# A nanobody against a TetR/AcrR family regulator

A leucine stands at the end of a helix on the target, just where the chain turns into a short loop of serine, aspartate and arginine. It belongs to a site that mixes hydrophobic side chains with several glutamates, on a bacterial TetR/AcrR family transcriptional regulator of fatty acid metabolism. The binder was a nanobody of 117 residues. All structures and effects on binding described here were computed, and none was measured.

Target sequence: MNERPLTEPREARRRAILDSAVRVFAENGFFAARIRDIAAGAGVAEGTIYLYFDGKDDLLLTAFREKVNEFVGSVSQVMEVGMAFQERLARFVRMQFESIEADPPLAIVLLLESRQSSKFYGGAVRPVLRLYAQAIDRLLAGGVEGGEVRADAEIPLVRGMLIGALEEIELEWLLSDRSRPLAPTADRFAATFCRGIAPAAQR

Starting nanobody: QVQLQESGGGLVQPGGSLRLSCAASGFALRRYLGRWYRQAPGEEREFVAFISGGGTETNYADSVKGRFTISRDNGKNTLYLQMNSLKPEDTAVYFCVALGGRGRTSWGQGTQVTVSS

Predicted complex (target, then binder):
């Protein structure tokens, strides 16, 4: 059985279905999202959804993968030659926070509600999380090479600390009334975090 | 022990009103997003209403927009759903949900609302 690339009209329909799913998730929440509502929003019959996706868990995973790929690509495009590590970290964090601020309902789905999907957390999400982890590892490794992060830094441990801290800040913001902007905290976060992993030799 | 307890359900005639309450214990509700869902017999659970932690953002299913109002009183640690102009199709078990970070989601046991002449 050969799989062929999607044709242009078929890819356009796939995109329409995915875009509709994202909006239905954001508006109704993942738990109450229904395939019939996604189909209606995409202008297709309900059965047509299953020609492209294995249900709403697959739609959620696909949306998450696309957001992560978009973020990682965008981050790499704004990193300049000669940029100091603290500035690189601040831009990484700021861009992540800006993505959350751009669409809080979707962020709630992807960061809070996704934990209710057994397929999402049953292992299928690991390749996507690896892409994100690799972007962080590259950032940290660059800091080590440039002498701005201590040479004995355990990269997996520092990555875990970074991800955990960012997740908590983001969740606190999403769960609040969001009266204060999230993105400006990125600079303060980066300054504090960099101080914690800087070379300790002079002290 | 973290818990949500709904109250205020019951039997009401078409055109009537009910106010559902959802009292939280064991946690501070202000750190949670609030939602109401409903489930009619033989049907999938349906989104009804959403409210942000501070109460400044709300959203409703089209089927209840203009008739239902979600609110919260963080001082009383309680979510509310005011249901006006009730119709037979609003008959369902209504569930409140508090969505928190790191998998801290709490569900109420549900309260029956029956709209019948």
């Amino acid at each position: 059985m050969n799989e062929r690339p999607l044709t242009e009209p078929r890819e356009a329909r796939r995109r329409a279905i995915l875009d509709s799913a994202v909006r239905v998730f954001a508006e109704n929440g993942f738990f109450a999202a229904r395939i019939r509502d996604i189909a209606a929003g995409a202008g297709v019959a309900e059965g047509t959804i299953y020609l492209y996706f294995d249900g709403k868990d697959d739609l959620l995973l696909t949306a998450f993968r696309e957001k992560v790929n978009e973020f990682v690509g965008s981050v790499s495009q704004v990193m300049e030659v000669g940029m100091a590590f603290q500035e690189r970290l601040a831009r990484f964090v700021r861009m992540q926070f800006e993505s959350i601020e751009a669409d809080p309902p979707l962020a709630i789905v992807l960061l809070l509600e996704s934990r209710q999907s057994s397929k999402f957390y049953g292992g299928a999400v690991r390749p996507v999380l690896r892409l994100y982890a690799q972007a962080i590892d590259r950032l940290l490794a660059g800091g080590v090479e440039g002498g701005e992060v201590r040479a004995d830094a355990e990269i997996p441990l520092v990555r875990g600390m970074l991800i955990g801290a960012l997740e908590e800040i983001e969740l606190e913001w999403l769960l609040s009334d969001r009266s204060r902007p999230l993105a400006p905290t990125a600079d303060r976060f980066a300054a504090t975090f960099c101080r914690g992993i800087a070379p300790a030799a002079q002290r | 022990q973290v818990q949500l307890q709904e109250s205020g359900g019951g039997l009401v005639q078409p055109g009537g009103s009910l106010r559902l309450s959802c009292a939280a214990s064991g946690f501070a509700l202000r750190r949670y997003l609030g939602r109401w869902y409903r489930q009619a017999p033989g049907e999938e659970r349906e989104f009804v209403a959403f409210i942000s932690g501070g109460g400044t953002e709300t959203n409703y299913a089209d089927s209840v927009k203009g008739r239902f109002t979600i609110s919260r009183d963080n001082g009383k640690n309680t979510l509310y759903l005011q249901m006006n102009s009730l119709k037979p199709e609003d008959t369902a078990v209504y569930f409140c949900v508090a969505l928190g970070g790191r998998g801290r989601t709490s569900w109420g046991q549900g309260t029956q609302v029956t709209v019948s002449s």

Residues are numbered sequentially along each chain, without an antibody numbering scheme. In the starting model, the nanobody's R31 and R35 (CDR1), E57 (CDR2) and R102 (CDR3) formed salt bridges with the target's E172, E113, R178 and E168, respectively. Its L33 lay against the target's I108 and L175, while framework residues covered the target's N28, F31 and A32.

Each round made substitutions in the baseline, the best design up to that point, and was judged against it.

## Round 1: G53->L

The nanobody's G53, in CDR2, only grazed the target's L175 and S176. With leucine there, the modelled interface deteriorated sharply. No reliable binding pose emerged, so there were no new contacts to inspect. Glycine lets a loop approach a surface closely and bend in ways other residues resist, and leucine may have taken away either freedom.

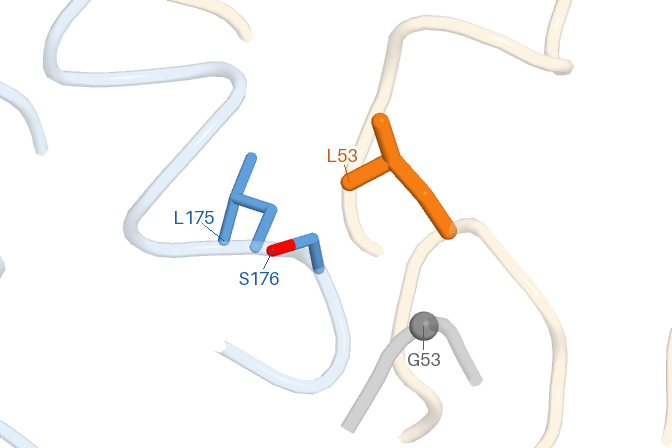
G53->L near the target's L175 and S176, with the old side chain in gray, the new one in orange and target residues in blue. Only one of the repeated predictions is pictured each time, with dashes for its possible hydrogen bonds; a bond that most other predictions lack is treated as absent in the text.

## Round 2: G54->T

The next CDR2 residue, G54, made faint contact with the target's S176 and D177. Threonine caused a large deterioration of the modelled interface, and the nanobody could not be placed with confidence. Its side chain branches right beside the backbone, which probably suited this glycine-rich turn poorly.

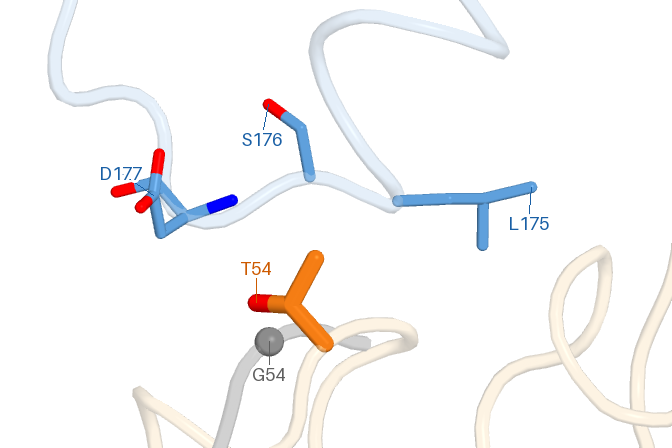
G54->T with the target's L175, S176 and D177.

## Round 3: R35->Y, G54->T and G101->A

The nanobody's R35 had been paired with the target's E113, G54 had brushed S176 and D177, and G101 in CDR3 had lightly touched L112, L171 and L175. The modelled interface deteriorated severely, leaving no dependable pose. Tyrosine could not have kept the salt bridge, but G54->T had been very damaging alone, so the round said little about the other substitutions.

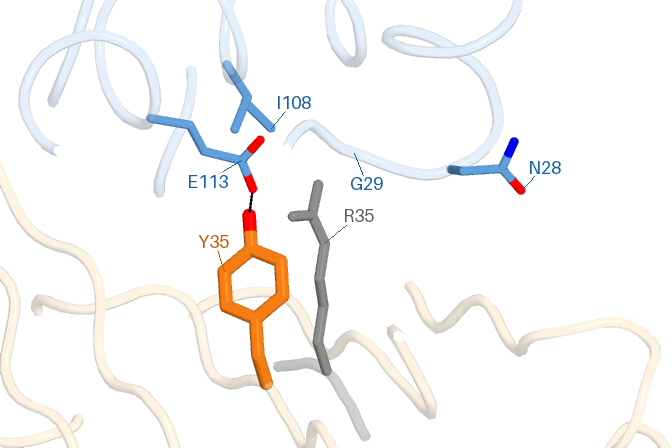
R35->Y with the target's N28, G29, I108 and E113.

## Round 4: Y32->L, R35->F and G101->F

In the baseline, Y32 of CDR1 just reached the target's L175, R35 bridged to E113, and G101 skimmed L112, L171 and L175. Together these substitutions made the modelled interface deteriorate greatly, and no convincing complex was found. Loss of the charge at position 35 and crowding at 101 were both plausible causes, though no substitution could be singled out.

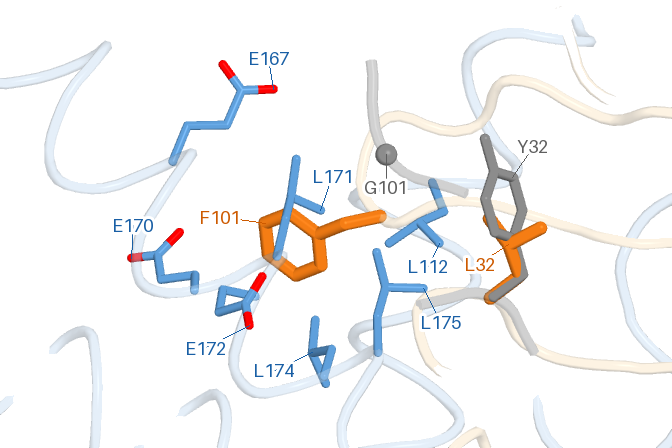
G101->F and Y32->L, with the variant laid onto the earlier design's pose, beside the target's L112, E167, E170, L171, E172, L174 and L175.

## Round 5: G54->S

Serine replaced the nanobody's G54, which had only slight contact with the target's S176 and D177. The modelled interface deteriorated, though less than with threonine. The pose was again uncertain. That even a small, unbranched side chain carried a cost suggested that the turn needed glycine's flexibility or its lack of bulk.

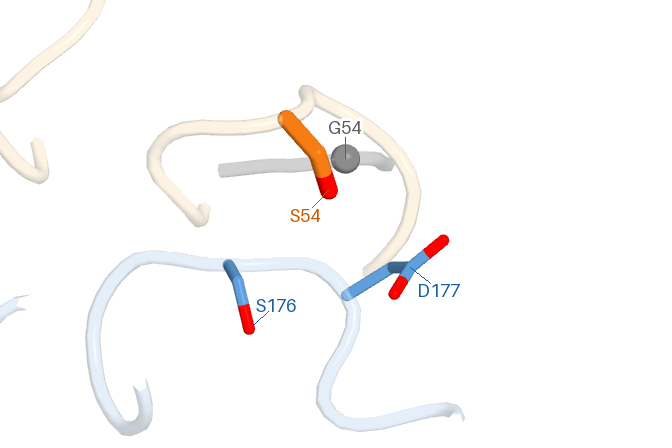
G54->S with the target's S176 and D177.

## Round 6: G53->A, G54->S and E57->D

All of these fell in CDR2, where G53 and G54 had rested lightly on the target's L175 to D177 stretch and E57 had formed a salt bridge with R178. A steep deterioration of the modelled interface followed, with no trustworthy pose. The loss exceeded that from G54->S alone, so the others probably added to it. Alanine may have strained the turn, or aspartate, one carbon shorter than glutamate, may have fallen short of the target's R178.

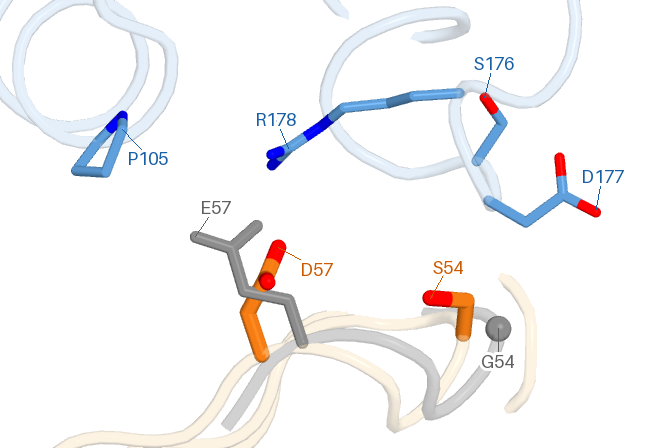
E57->D and G54->S with the target's P105, S176, D177 and R178.

## Round 7: G53->Y

Tyrosine was tried at the nanobody's G53, whose contact with the target's L175 and S176 had been marginal. The modelled interface deteriorated markedly, and no pose could be assigned with confidence. Aliphatic and aromatic side chains had now fared alike, pointing to bulk or backbone shape as the likely problem. A residue with little contact does not necessarily have empty space beside it.

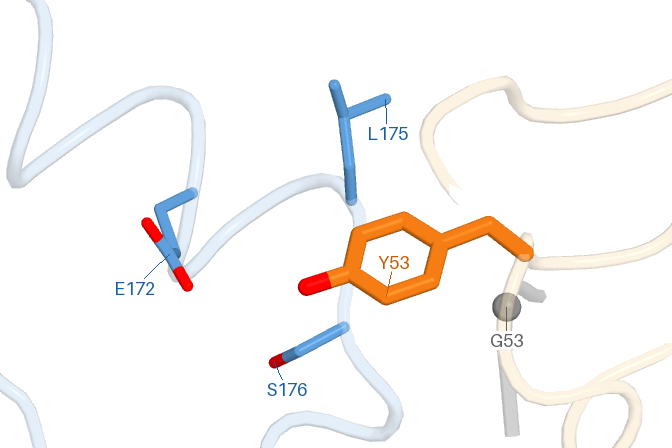
G53->Y with the target's E172, L175 and S176.

## Round 8: A28->S

The nanobody's A28, in CDR1, had no lasting contact with the target. With serine, the modelled interface improved, and this variant became the baseline. S28 did not engage the target either, but in CDR3, L99 now lay against the target's E113 and T105 against Q116. A subtle shift in the loops may have been responsible, although the contacts did not reveal how.

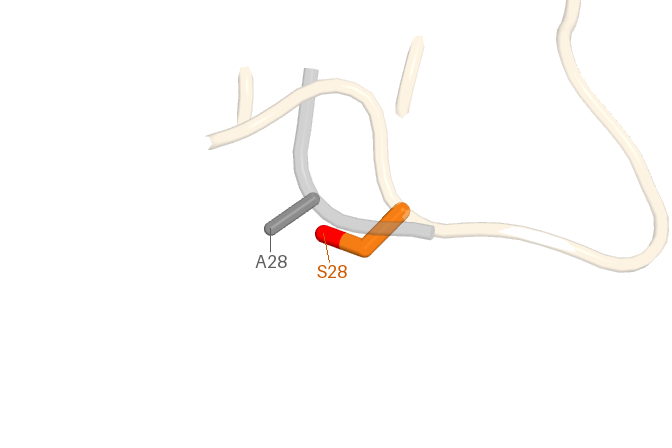
A28->S, with no target residue near enough to draw.

## Round 9: G55->R

In the new baseline, the backbone of G55 in CDR2 was hydrogen-bonded to the target's D177. Arginine made the modelled interface deteriorate. R55 scarcely touched D177, and the hydrogen bond was gone. An opposite charge beside an aspartate looks attractive, but the contact had depended on backbone position, which the larger residue probably disturbed.

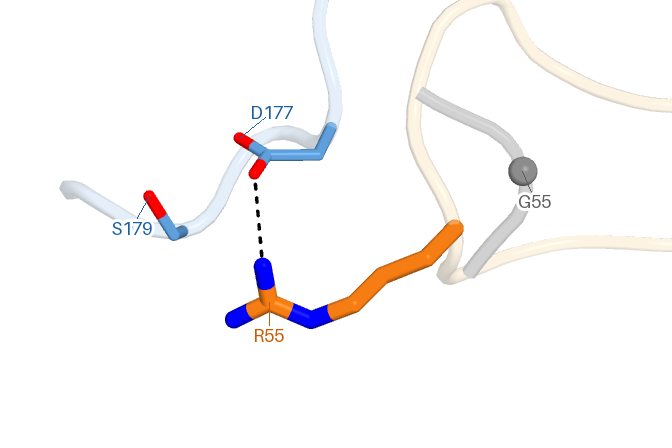
G55->R with the target's D177 and S179.

## Round 10: R31->T, G54->H and R102->K

At this stage, the nanobody's R31 only brushed the target's E172 and L175, the G54 backbone was hydrogen-bonded to D177, and R102 formed salt bridges with E167 and E168. The modelled interface deteriorated heavily, and no credible pose remained. Histidine at 54 was a suspect, given the earlier results there. Lysine also lacks the broad guanidinium group that helps arginine span neighbouring carboxylates, but the effects could not be separated.

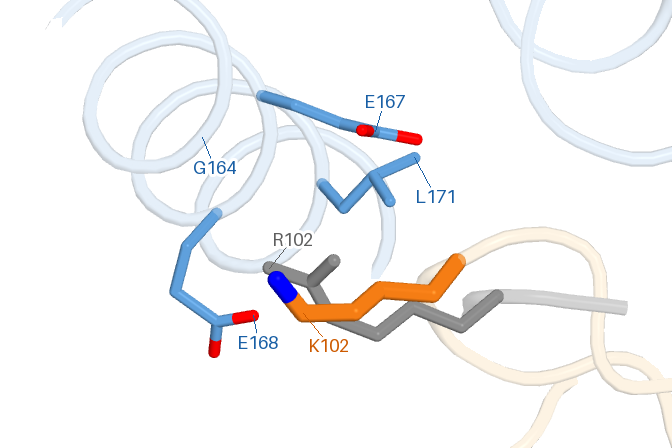
R102->K with the target's G164, E167, E168 and L171.

## Round 11: R104->F

R104, in CDR3, made no persistent contact with the target. On its replacement by phenylalanine, the modelled interface deteriorated. F104 also stayed clear of the target, yet the hydrogen bonds from the nanobody's S52, G54 and G55 to the target's D177 disappeared. The effect appeared to be indirect, and the contacts did not explain how it reached CDR2.

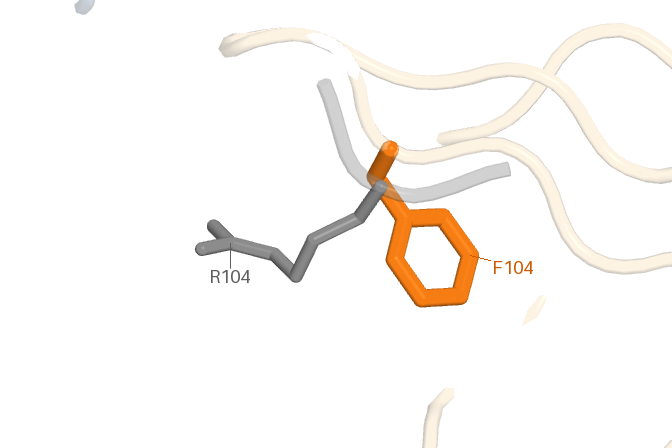
R104->F, with no target residue close enough to be shown.

## Round 12: G100->R

The nanobody's G100, in CDR3, lay in glancing contact with the target's L112 and L175. The modelled interface deteriorated drastically with arginine, and the prediction settled on no reliable pose. A long, charged side chain was probably hard to accommodate against these leucines, despite the glutamates nearby.

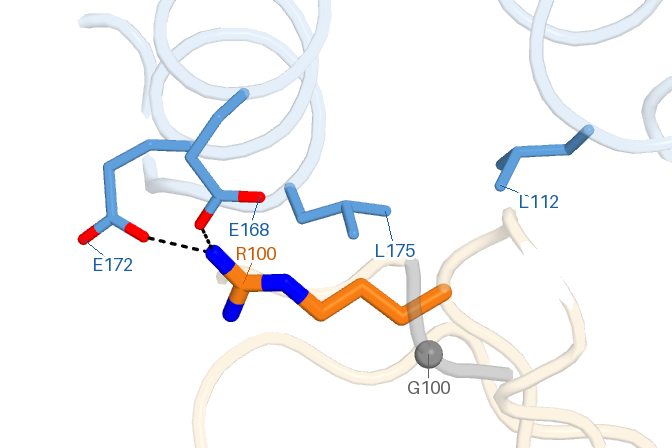
G100->R with the target's L112, E168, E172 and L175.

## Round 13: F50->L

F50, at the start of CDR2, had rested against the target's I108. Leucine led to a deterioration of the modelled interface. L50 had no consistent target contact, and a new hydrogen bond from the nanobody's N59 to the backbone of the target's E27 did not make up the difference. Leucine kept the hydrophobic character but apparently lacked the ring's reach.

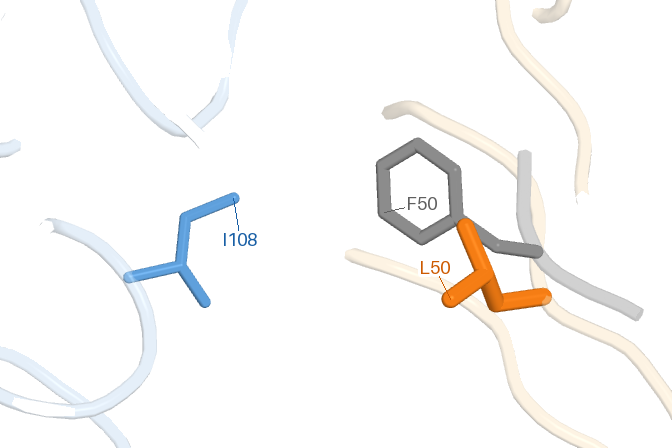
F50->L with the target's I108.

## Round 14: S52->L

In CDR2, S52 had been hydrogen-bonded to the target's D177. The modelled interface improved with leucine, and the substitution joined A28->S in the baseline.

L52 nestled against the target's I108 and L175. The nanobody's L33 shifted from L175 to L112, and its R35 gained hydrogen bonds to the backbone of the target's A26 and E27. Meanwhile, G54 and G55 lost their backbone bonds to D177. Covering the hydrophobic patch, together with this resettling, seems to have outweighed polar contacts for which water can readily compete.

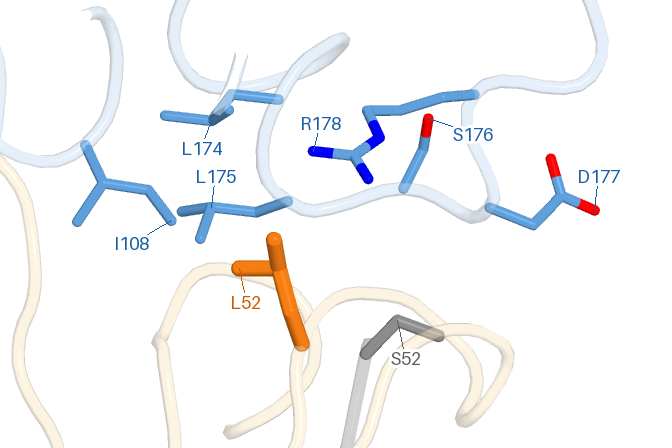
S52->L with the target's I108, L174, L175, S176, D177 and R178.

## Round 15: G34->A, T56->A and T105->R

G34 in CDR1 had no regular target contact, T56 in CDR2 leaned on the target's D177, and T105 in CDR3 was hydrogen-bonded to Q116. The modelled interface improved, and all three substitutions were carried forward.

The nanobody's A34 remained out of contact, and A56 still lay against the target's D177. R105 kept a hydrogen bond to Q116 and added close packing against it, as a long side chain with a polar tip can. This was the visible gain, but alanine at 34 might also have steadied the fold, so the credit belonged to the set.

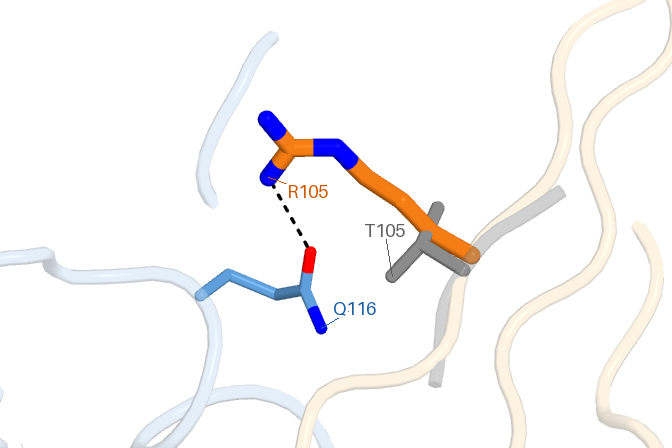
T105->R with the target's Q116.

## Round 16: R35->Y

By now the nanobody's R35 formed a salt bridge with the target's E113, hydrogen-bonded to the backbone of A26 and E27, and lay along N28. Tyrosine, this time introduced alone, made the modelled interface deteriorate sharply. No confident placement was found, and the baseline was kept. A rigid, neutral ring probably could not replace a side chain that both balanced a charge and donated hydrogen bonds to backbone carbonyls.

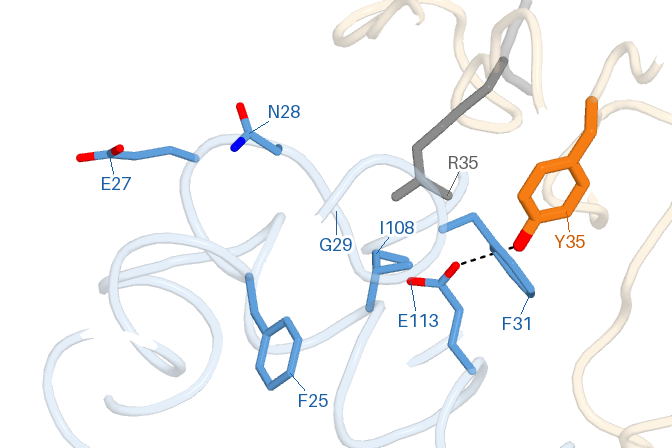
R35->Y with the target's F25, E27, N28, G29, F31, I108 and E113.

## The final design

The best design came from round 15 and carried A28->S, G34->A, S52->L, T56->A and T105->R. Its modelled interface was confidently predicted and greatly improved over the start.

Final nanobody: QVQLQESGGGLVQPGGSLRLSCAASGFSLRRYLARWYRQAPGEEREFVAFILGGGAETNYADSVKGRFTISRDNGKNTLYLQMNSLKPEDTAVYFCVALGGRGRRSWGQGTQVTVSS

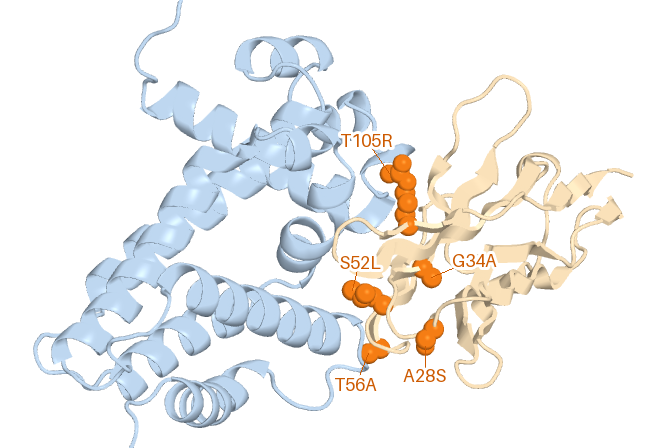
The final complex, with the target in pale blue, the nanobody in pale orange and the side chains that differ from the start as orange spheres.

## What this target wants from a binder

The predictions favored a hydrophobic centre, with the binder's L33 on the target's I108 and L112, and its L52 on I108, L174 and L175. Beside it, the binder's aromatic Y37, F47 and F50 covered the target's E27, N28 and A32. Position 50 did better with phenylalanine than with leucine.

Around that centre, the models favored complementary charges, with the best evidence for arginine at binder position 35 facing the target's E113. The final model also paired the binder's R31 with E172, R102 with E168 and E57 with R178, and set L99 and R105 against the target's Q116, although none of these binder residues was tested alone.

The predictions favored keeping glycine at binder positions 53, 54, 55 and 100, close to the target's L175 and the loop after it. In the final model, G54 formed a backbone-to-backbone hydrogen bond with L175. The changes to avoid, by these predictions, were adding side chains to those glycines, putting an aromatic ring in place of R35, and treating a non-contacting residue such as the binder's R104 as free to change.